The target is a hemerythrin domain-containing protein from Ignavibacteria bacterium.

Target sequence: MTGTLTNLMKEHERALVQMTFLIDAASRIYKQGFSNEDMNVIRGSVDYIAADFHNHCENEERKIYPGLKSYVSDFSLQSFKDEHRQITQSLELLKQLMPGVNENPAYGGLALELKTKAREFAHLFSNHIQKENDCFYLMAKDILPQKTLTQIFKNWKQK

Starting binder sequence: MTPEEYKEFKELVRDNDKKTKDPKKLAVDVSLFAYAFPELKEKYKKMTAEEIVEDARKIAKED

Backbone model:
């Protein structure tokens, strides 16, 4: 398709990989007990998503969604924007649990809470990304003229 | 899909069809609504935009 839409999709893939590291590490802490290595994996994944995915979402809302207004309802575009906010809130709640787990490594209740919040985040995150991917693929395949597709995504930059 | 799920999907389609009045916008909106309904989600991934609109409108007319 276009190289710039492909770059956007690669950002989605990288974010999903980070999500996978996050939920696997939280599951290991819950099932096998606390380890500094697993907490470092969680911290690294949270930091990556909080910085890179936030910028990705801001760029989508500024550079992509305005060009889609003639082809997607305002309701659907607002739903995507609302999902970006819900993901940010969910990630922040997860981040707030991490100090307690570090301070109380033997307490299984905090490890369970961390795993639960990681899974809740992952559900929101992966569902949003899959919906957006499917929307962009449908539009690229059946809805947008090729010139319009190229124009909307031309300013997307890989980081 | 349960009867309750069909009712919800029908209402979403009917409401948006009346508001957008644009089959291409309806196709995108319906494909997004389908994410709450796993059977439709998988079905619509295999369809063109025109096929999605026709199927959704057919479902919305069923009573």
């Amino acid at each position: 398709m276009t190289g710039t839409l492909t770059n956007l999709m690669k950002e989605h893939e990288r974010a999903l990989v980070q999500m996978t590291f996050l939920i696997d590490a939280a599951s290991r802490i819950y099932k096998q007990g606390f380890s500094n290595e697993d907490m470092n994996v969680i911290r690294g994944s949270v930091d990556y998503i909080a910085a890179d995915f936030h910028n990705h979402c801001e760029n989508e809302e500024r550079k992509i969604y305005p060009g889609l207004k003639s082809y997607v309802s305002d309701f659907s575009l607002q739903s995507f924007k609302d999902e970006h906010r819900q993901i940010t809130q969910s990630l922040e709640l997860l981040k707030q649990l991490m100090p307690g787990v570090n301070e109380n490594p033997a307490y299984g209740g905090l490890a369970l809470e961390l795993k639960t919040k990681a899974r809740e985040f992952a559900h929101l995150f992966s569902n949003h990304i899959q919906k957006e991917n499917d929307c962009f693929y449908l539009m690229a395949k059946d809805i947008l003229p090729q010139k319009t597709l190229t124009q909307i995504f031309k300013n997307w930059k890989q980081k | 899909m349960t009867p309750e799920e069909y009712k919800e999907f029908k209402e979403l389609v009917r409401d948006n069809d009346k508001k957008t009045k644009d089959p291409k916008k309806l196709a995108v909106d319906v494909s997004l609504f389908a994410y709450a309904f796993p059977e439709l989600k998988e079905k619509y991934k295999k369809m063109t935009a025109e096929e999605i609109v026709e199927d959704a409108r057919k479902i919305a007319k069923e009573d």

All structures and binding outcomes here are computed, and none has been measured in an experiment.

## Round 1: positions 25, 27 and 29

The binder takes three mutations: lysine 25 to glutamate, alanine 27 to methionine and aspartate 29 to glutamate. Lys25 lies against the target's Ser70, Tyr71 and Val72, Ala27 grazes its Leu138, and Asp29 hydrogen-bonds to its Ser73 and Ser76.

Predicted affinity decreases sharply, so the starting design remains the parent sequence. No reliable bound structure emerges. Lengthening Asp29 may disrupt its hydrogen bonds, but the three effects cannot be separated.

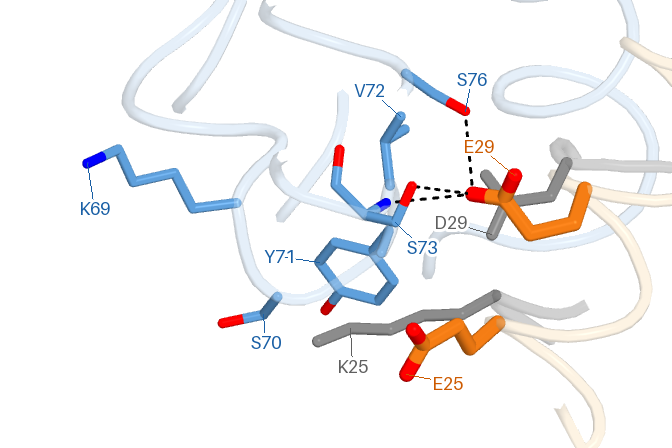
Aspartate 29 to glutamate and lysine 25 to glutamate, with old side chains in gray, new ones in orange, and target Lys69 through Ser73 and Ser76 in blue. These views use one predicted model apiece and draw its polar contacts as dashes; the text goes by what most predictions agree on, which may be fewer bonds.

## Round 2: position 16

The mutation is asparagine 16 to arginine, in binder helix 1, where Asn16 has no lasting contact with the target.

The variant is predicted to bind better and becomes the parent sequence. Arg16 reaches target Phe75, probably because its long side chain can lie along the ring. Elsewhere, binder Lys41 and the Met47 backbone gain hydrogen bonds to target Gln130 and Lys141, respectively.

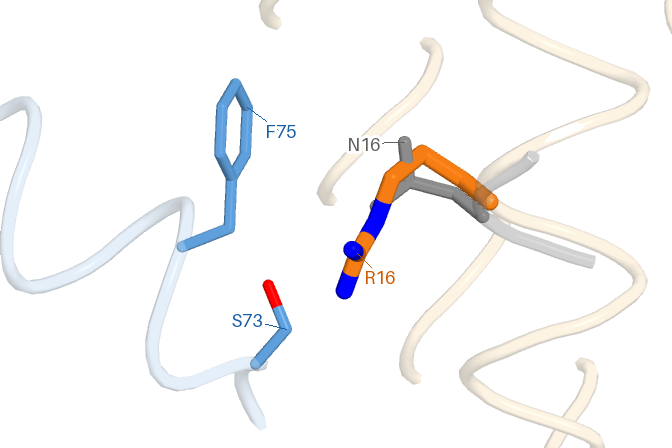
Asparagine 16 to arginine, with target Ser73 and Phe75.

## Round 3: positions 20, 29 and 45

This round combines threonine 20 to asparagine, aspartate 29 to serine and lysine 45 to arginine. Thr20, in a binder loop, has no regular partner, while Asp29 bonds to target Ser73 and Ser76, and Lys45 brushes target Asp134.

The design ranks far worse and is dropped. It cannot be placed on the target with confidence. Serine may be too short to replace Asp29, though the other mutations could contribute.

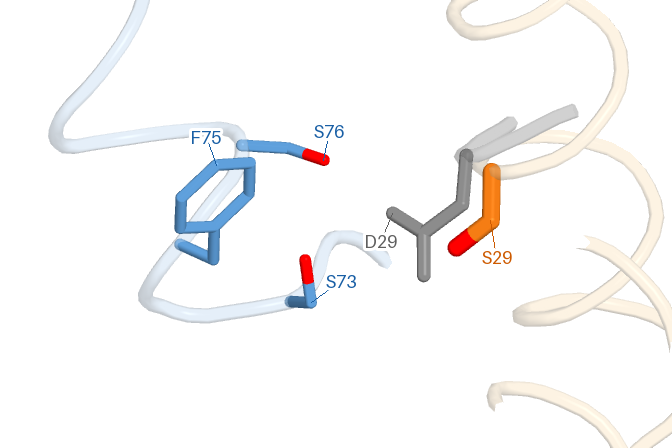
Aspartate 29 to serine, with target Ser73, Phe75 and Ser76.

## Round 4: position 25

Changing lysine 25 to glutamine removes a charge from binder helix 2, beside the target's Ser70, Tyr71 and Val72.

Predicted affinity is about unchanged, and the parent sequence stays. Gln25 rests on target Val72 and Ser73, suggesting that this loop does not need a positive partner.

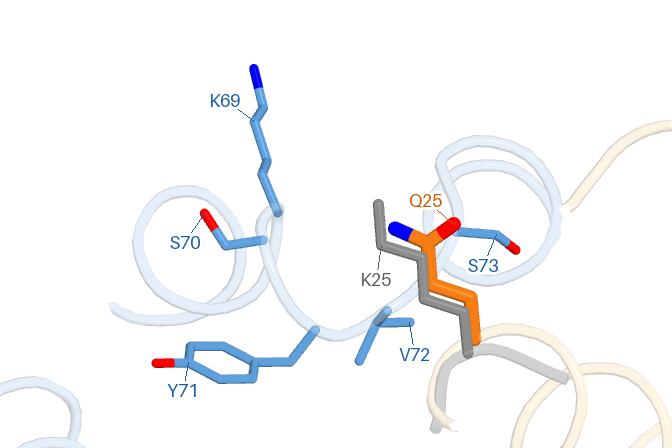
Lysine 25 to glutamine, with target Lys69 through Ser73.

## Round 5: positions 27, 35 and 52

The mutations are alanine 27 to serine, tyrosine 35 to valine and isoleucine 52 to methionine. Binder Ile52 touches target Leu138, as Ala27 does faintly. Tyr35 lies against target Gln130 and Lys131, hydrogen-bonding to the Gln130 backbone and to Asp134.

The modelled interaction gets much weaker, and the set is discarded. Val35 keeps the packing without the hydrogen bonds, Met52 still meets Leu138, and Ser27 stays marginal. Binder Lys41 trades Gln130 for a salt bridge with Asp134. Serine and valine could both destabilize helix 2, but no single cause is isolated.

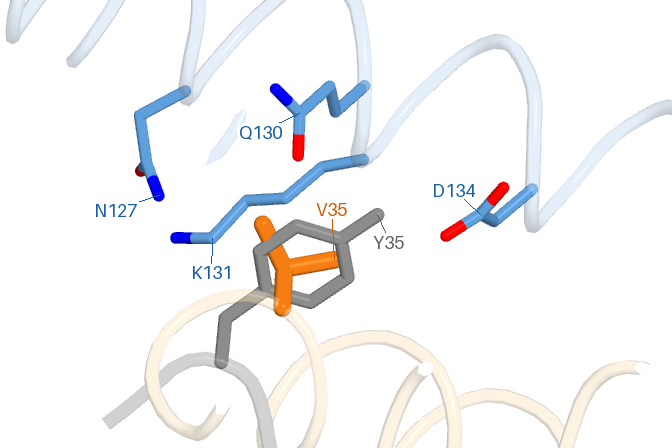
Tyrosine 35 to valine, with target Gln130, Lys131 and Asp134.

## Round 6: position 35

A lone mutation, tyrosine 35 to proline, replaces the same partner of target Gln130, Lys131 and Asp134.

This variant is expected to be a weaker binder and is not kept. Pro35 makes no stable contact, and binder Phe33, Lys41 and Ile52 lose contacts too. Such widespread losses suggest that proline distorts helix 2.

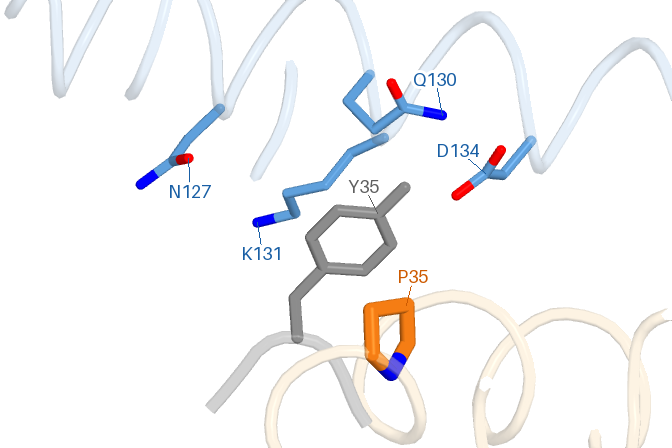
Tyrosine 35 to proline, with target Gln130, Lys131 and Asp134.

## Round 7: positions 31, 32 and 48

Serine 31 to phenylalanine comes with leucine 32 to valine and threonine 48 to asparagine. Ser31 only grazes target Leu138, Leu32 sits against target Ser76, Phe80 and Lys131, and loop residue Thr48 skims target Leu138, Lys141 and Asp142.

Predicted affinity increases, and all three enter the parent sequence. Phe31 covers target Asp134, Cys135 and Leu138, Val32 retains only Phe80, and Asn48 remains peripheral. Target Phe75 now meets binder Leu12 and Asp29 instead of Phe33, and the hydrogen bonds gained in round 2 disappear. The new ring plausibly buries surface that serine left open, although the gain belongs to the trio.

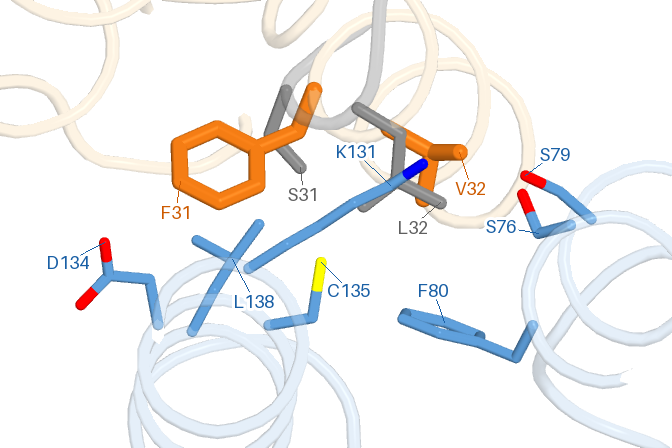
Leucine 32 to valine and serine 31 to phenylalanine, with target Ser76, Phe80, Lys131, Asp134, Cys135 and Leu138.

## Round 8: position 31

Mutating phenylalanine 31 to tryptophan enlarges the ring facing target Asp134, Cys135 and Leu138.

The design ranks worse, so Phe31 stays. Trp31 touches the same residues, but binder Leu12 and Asp29 lose target Phe75, which Phe33 regains, and Val28 loses target Ile143. The extra bulk may shift how the binder sits.

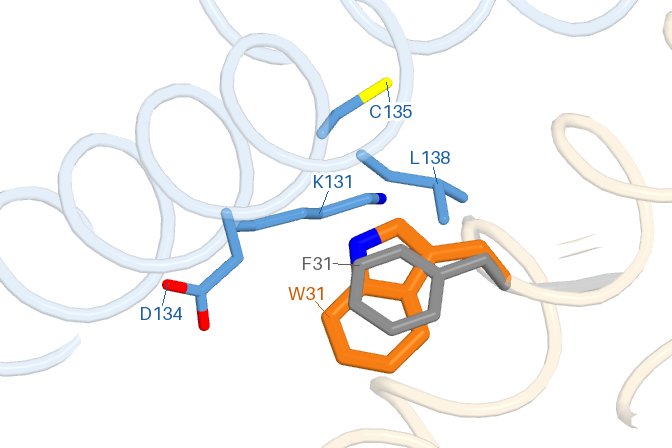
Phenylalanine 31 to tryptophan, with target Asp134, Cys135 and Leu138.

## Round 9: position 33

Phenylalanine 33 to leucine alters a helix 2 residue that currently has no consistent target contact.

The modelled interaction gets stronger, making this the parent sequence. Leu33 settles against target Phe75, while binder Leu12 loses that contact. The smaller hydrophobic side chain probably fits more easily beside the ring.

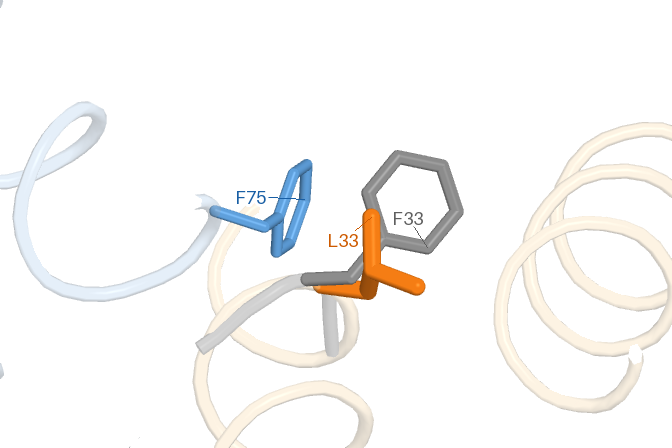
Phenylalanine 33 to leucine, with target Phe75.

## Round 10: position 50

Glutamate 50 to lysine reverses a charge in binder helix 4, at a position without steady target contact.

The variant ranks about the same and is not adopted. Lys50 finds no partner either, which likely explains the indifference.

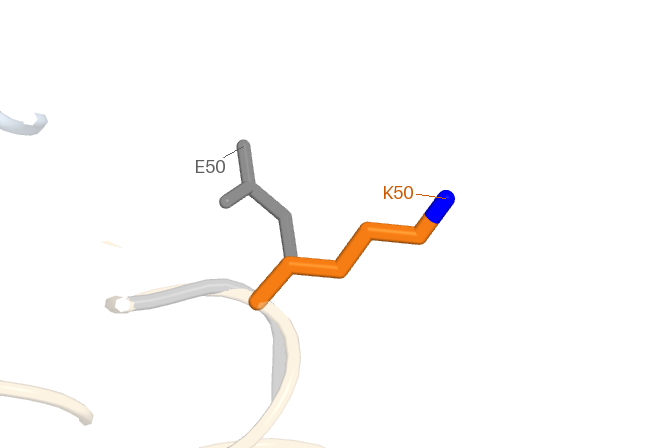
Glutamate 50 to lysine, with no target residue near enough to draw.

## Round 11: position 24

The mutation is lysine 24 to arginine, where the binder's lysine leans on target Ile143.

Predicted affinity holds roughly level, and Lys24 is retained. Arg24 turns to target Tyr71, binder Ala49 picks up Ile143, and Lys25 bonds to the backbone of target Lys69. These exchanges may simply balance out.

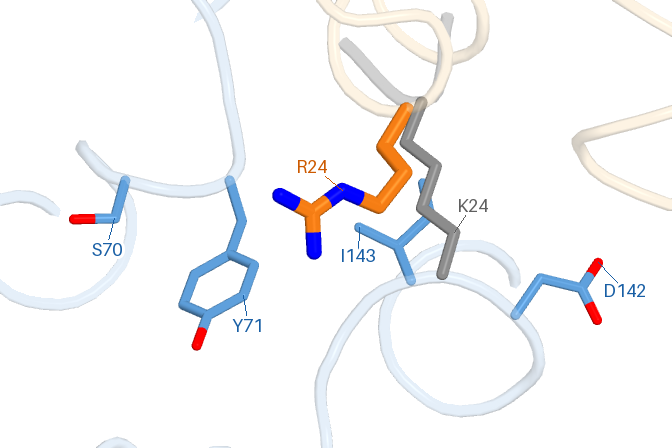
Lysine 24 to arginine, with target Tyr71 and Ile143.

## Round 12: position 29

Aspartate 29 to asparagine neutralizes the side chain that bonds to target Ser73 and Ser76 and touches Phe75.

The variant is predicted to bind far worse and is set aside. Asn29 bonds to Ser73 and its backbone but loses Ser76, and both it and binder Leu33 leave Phe75. Aspartate's charged oxygens can accept hydrogen bonds from both serines, an arrangement the similarly sized amide apparently cannot reproduce.

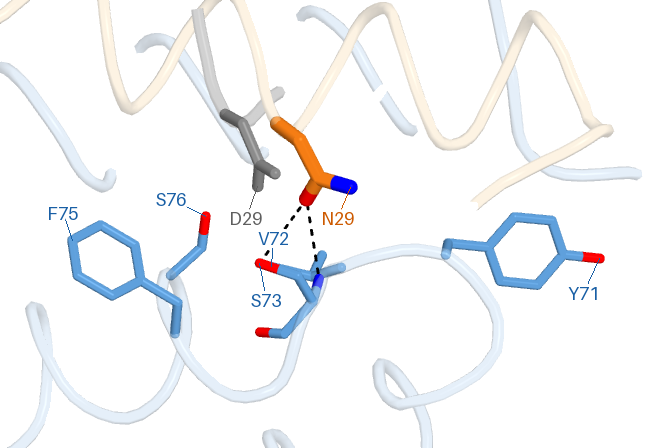
Aspartate 29 to asparagine, with target Ser73, Phe75 and Ser76.

## Round 13: position 16

With arginine 16 to leucine, a residue resting on target Phe75 becomes shorter and nonpolar.

Predicted affinity decreases, and the parent sequence keeps Arg16. Leu16 still touches Phe75, now joined by binder Val32, so lost contacts do not explain the drop. Arginine may offer a cation–π attraction that leucine lacks.

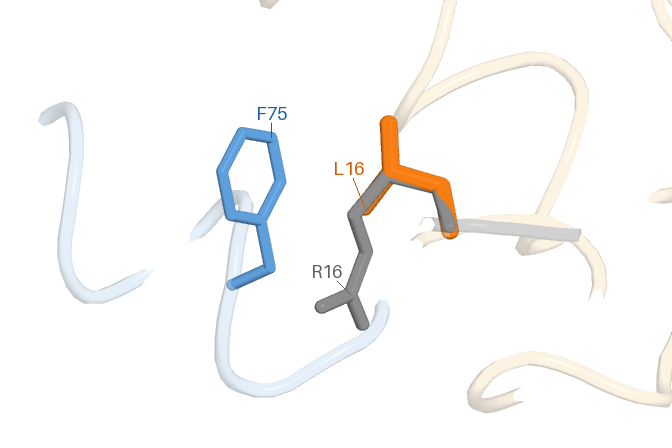
Arginine 16 to leucine, with target Phe75.

## Round 14: position 25

Lysine 25 to tryptophan puts a large ring where the lysine runs along target Tyr71, Val72 and Ser73.

A weaker binder is expected, so Lys25 remains. Trp25 adds target Ser70 and a hydrogen bond to the Tyr71 backbone, but binder Phe31 and Tyr35 lose their packing on target Leu138 and Asp134, respectively. Bulk at this end of helix 2 may loosen the fit farther along.

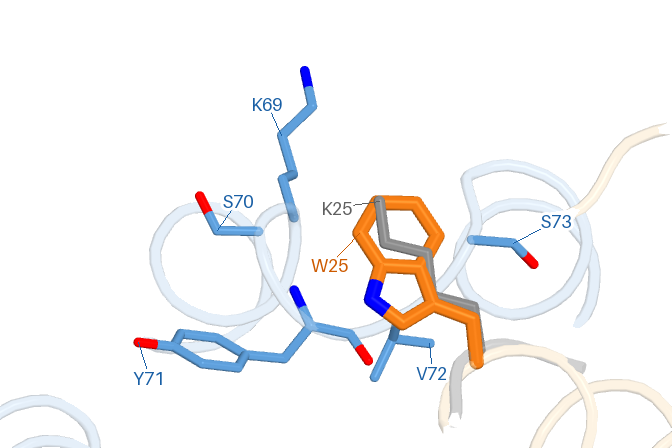
Lysine 25 to tryptophan, with target Lys69 through Ser73.

## Round 15: position 31

Phenylalanine 31 to methionine substitutes a flexible chain for the ring on target Asp134, Cys135 and Leu138.

The modelled interaction is about as strong, and the parent sequence stands. Met31 keeps only Cys135, binder Lys45 loses its salt bridge to Asp134, and Val32 gains target Ser76. A moderately large hydrophobic group near Cys135 may be enough.

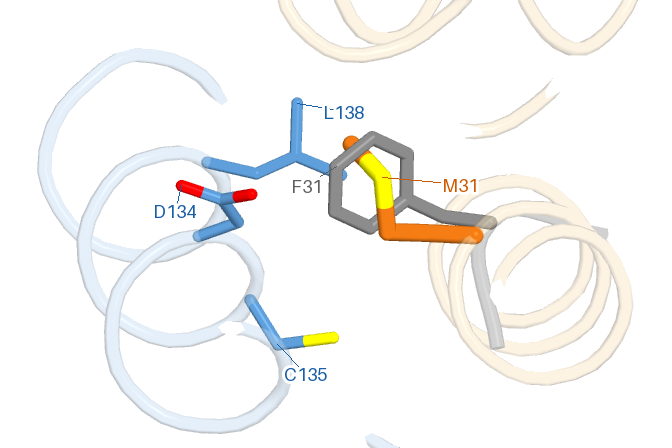
Phenylalanine 31 to methionine, with target Asp134, Cys135 and Leu138.

## Round 16: position 35

Tyrosine 35 to serine removes the side chain that spans target Gln130, Lys131 and Asp134 with packing and hydrogen bonds.

Predicted affinity barely moves, and Tyr35 stays. Ser35 touches only Lys131, while binder Lys41 gains a possibly compensating hydrogen bond to Gln130. Tyrosine's contacts thus look dispensable here, and their loss alone may not explain rounds 5 and 6.

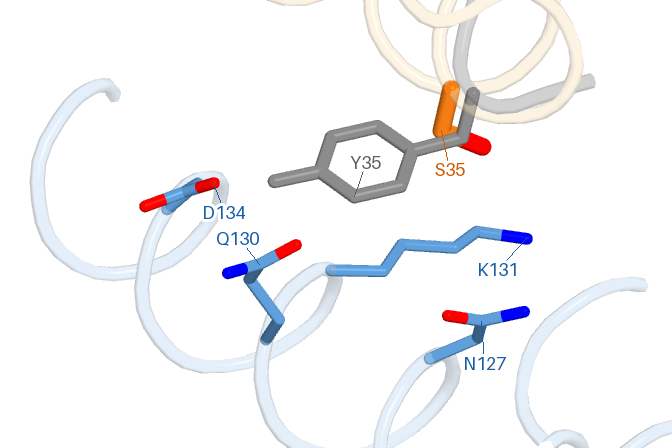
Tyrosine 35 to serine, with target Gln130, Lys131 and Asp134.

## The resulting design and what the predictions favor

The best design is the parent sequence from round 9, predicted to bind far better than the start. Its new residues are Arg16, Phe31, Val32, Leu33 and Asn48, and its interface is modelled with confidence.

Final binder sequence: MTPEEYKEFKELVRDRDKKTKDPKKLAVDVFVLAYAFPELKEKYKKMNAEEIVEDARKIAKED

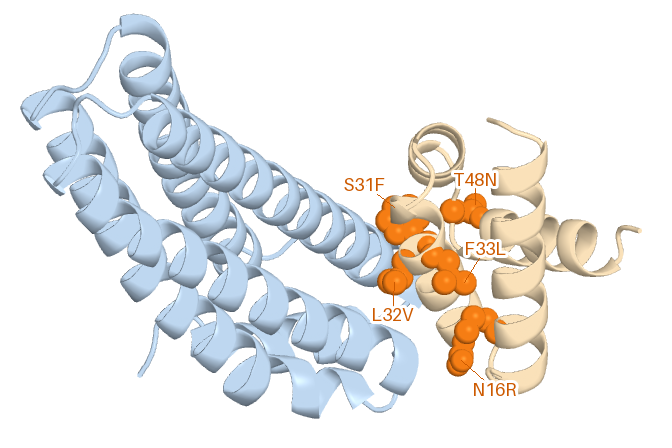
The whole final complex, with the target in pale blue, the binder in pale orange and side chains that differ from the start as orange spheres.

The predictions favor an interface carried mainly by binder helix 2. The clearest preference is for aspartate at 29, facing target Ser73 and Ser76: every design replacing it ranks far worse, though only asparagine is tested alone. Around target Phe75, arginine is preferred at 16 and leucine at 33. Phenylalanine or methionine at 31 suits the patch around target Cys135, alongside valine at 32 against target Phe80.

Position 35 accepts tyrosine or serine, 25 lysine or glutamine, and 24 lysine or arginine, while 50 tolerates either charge. The predictions argue against proline at 35 and against tryptophan at 25 or 31, where local contacts survive but packing is lost elsewhere.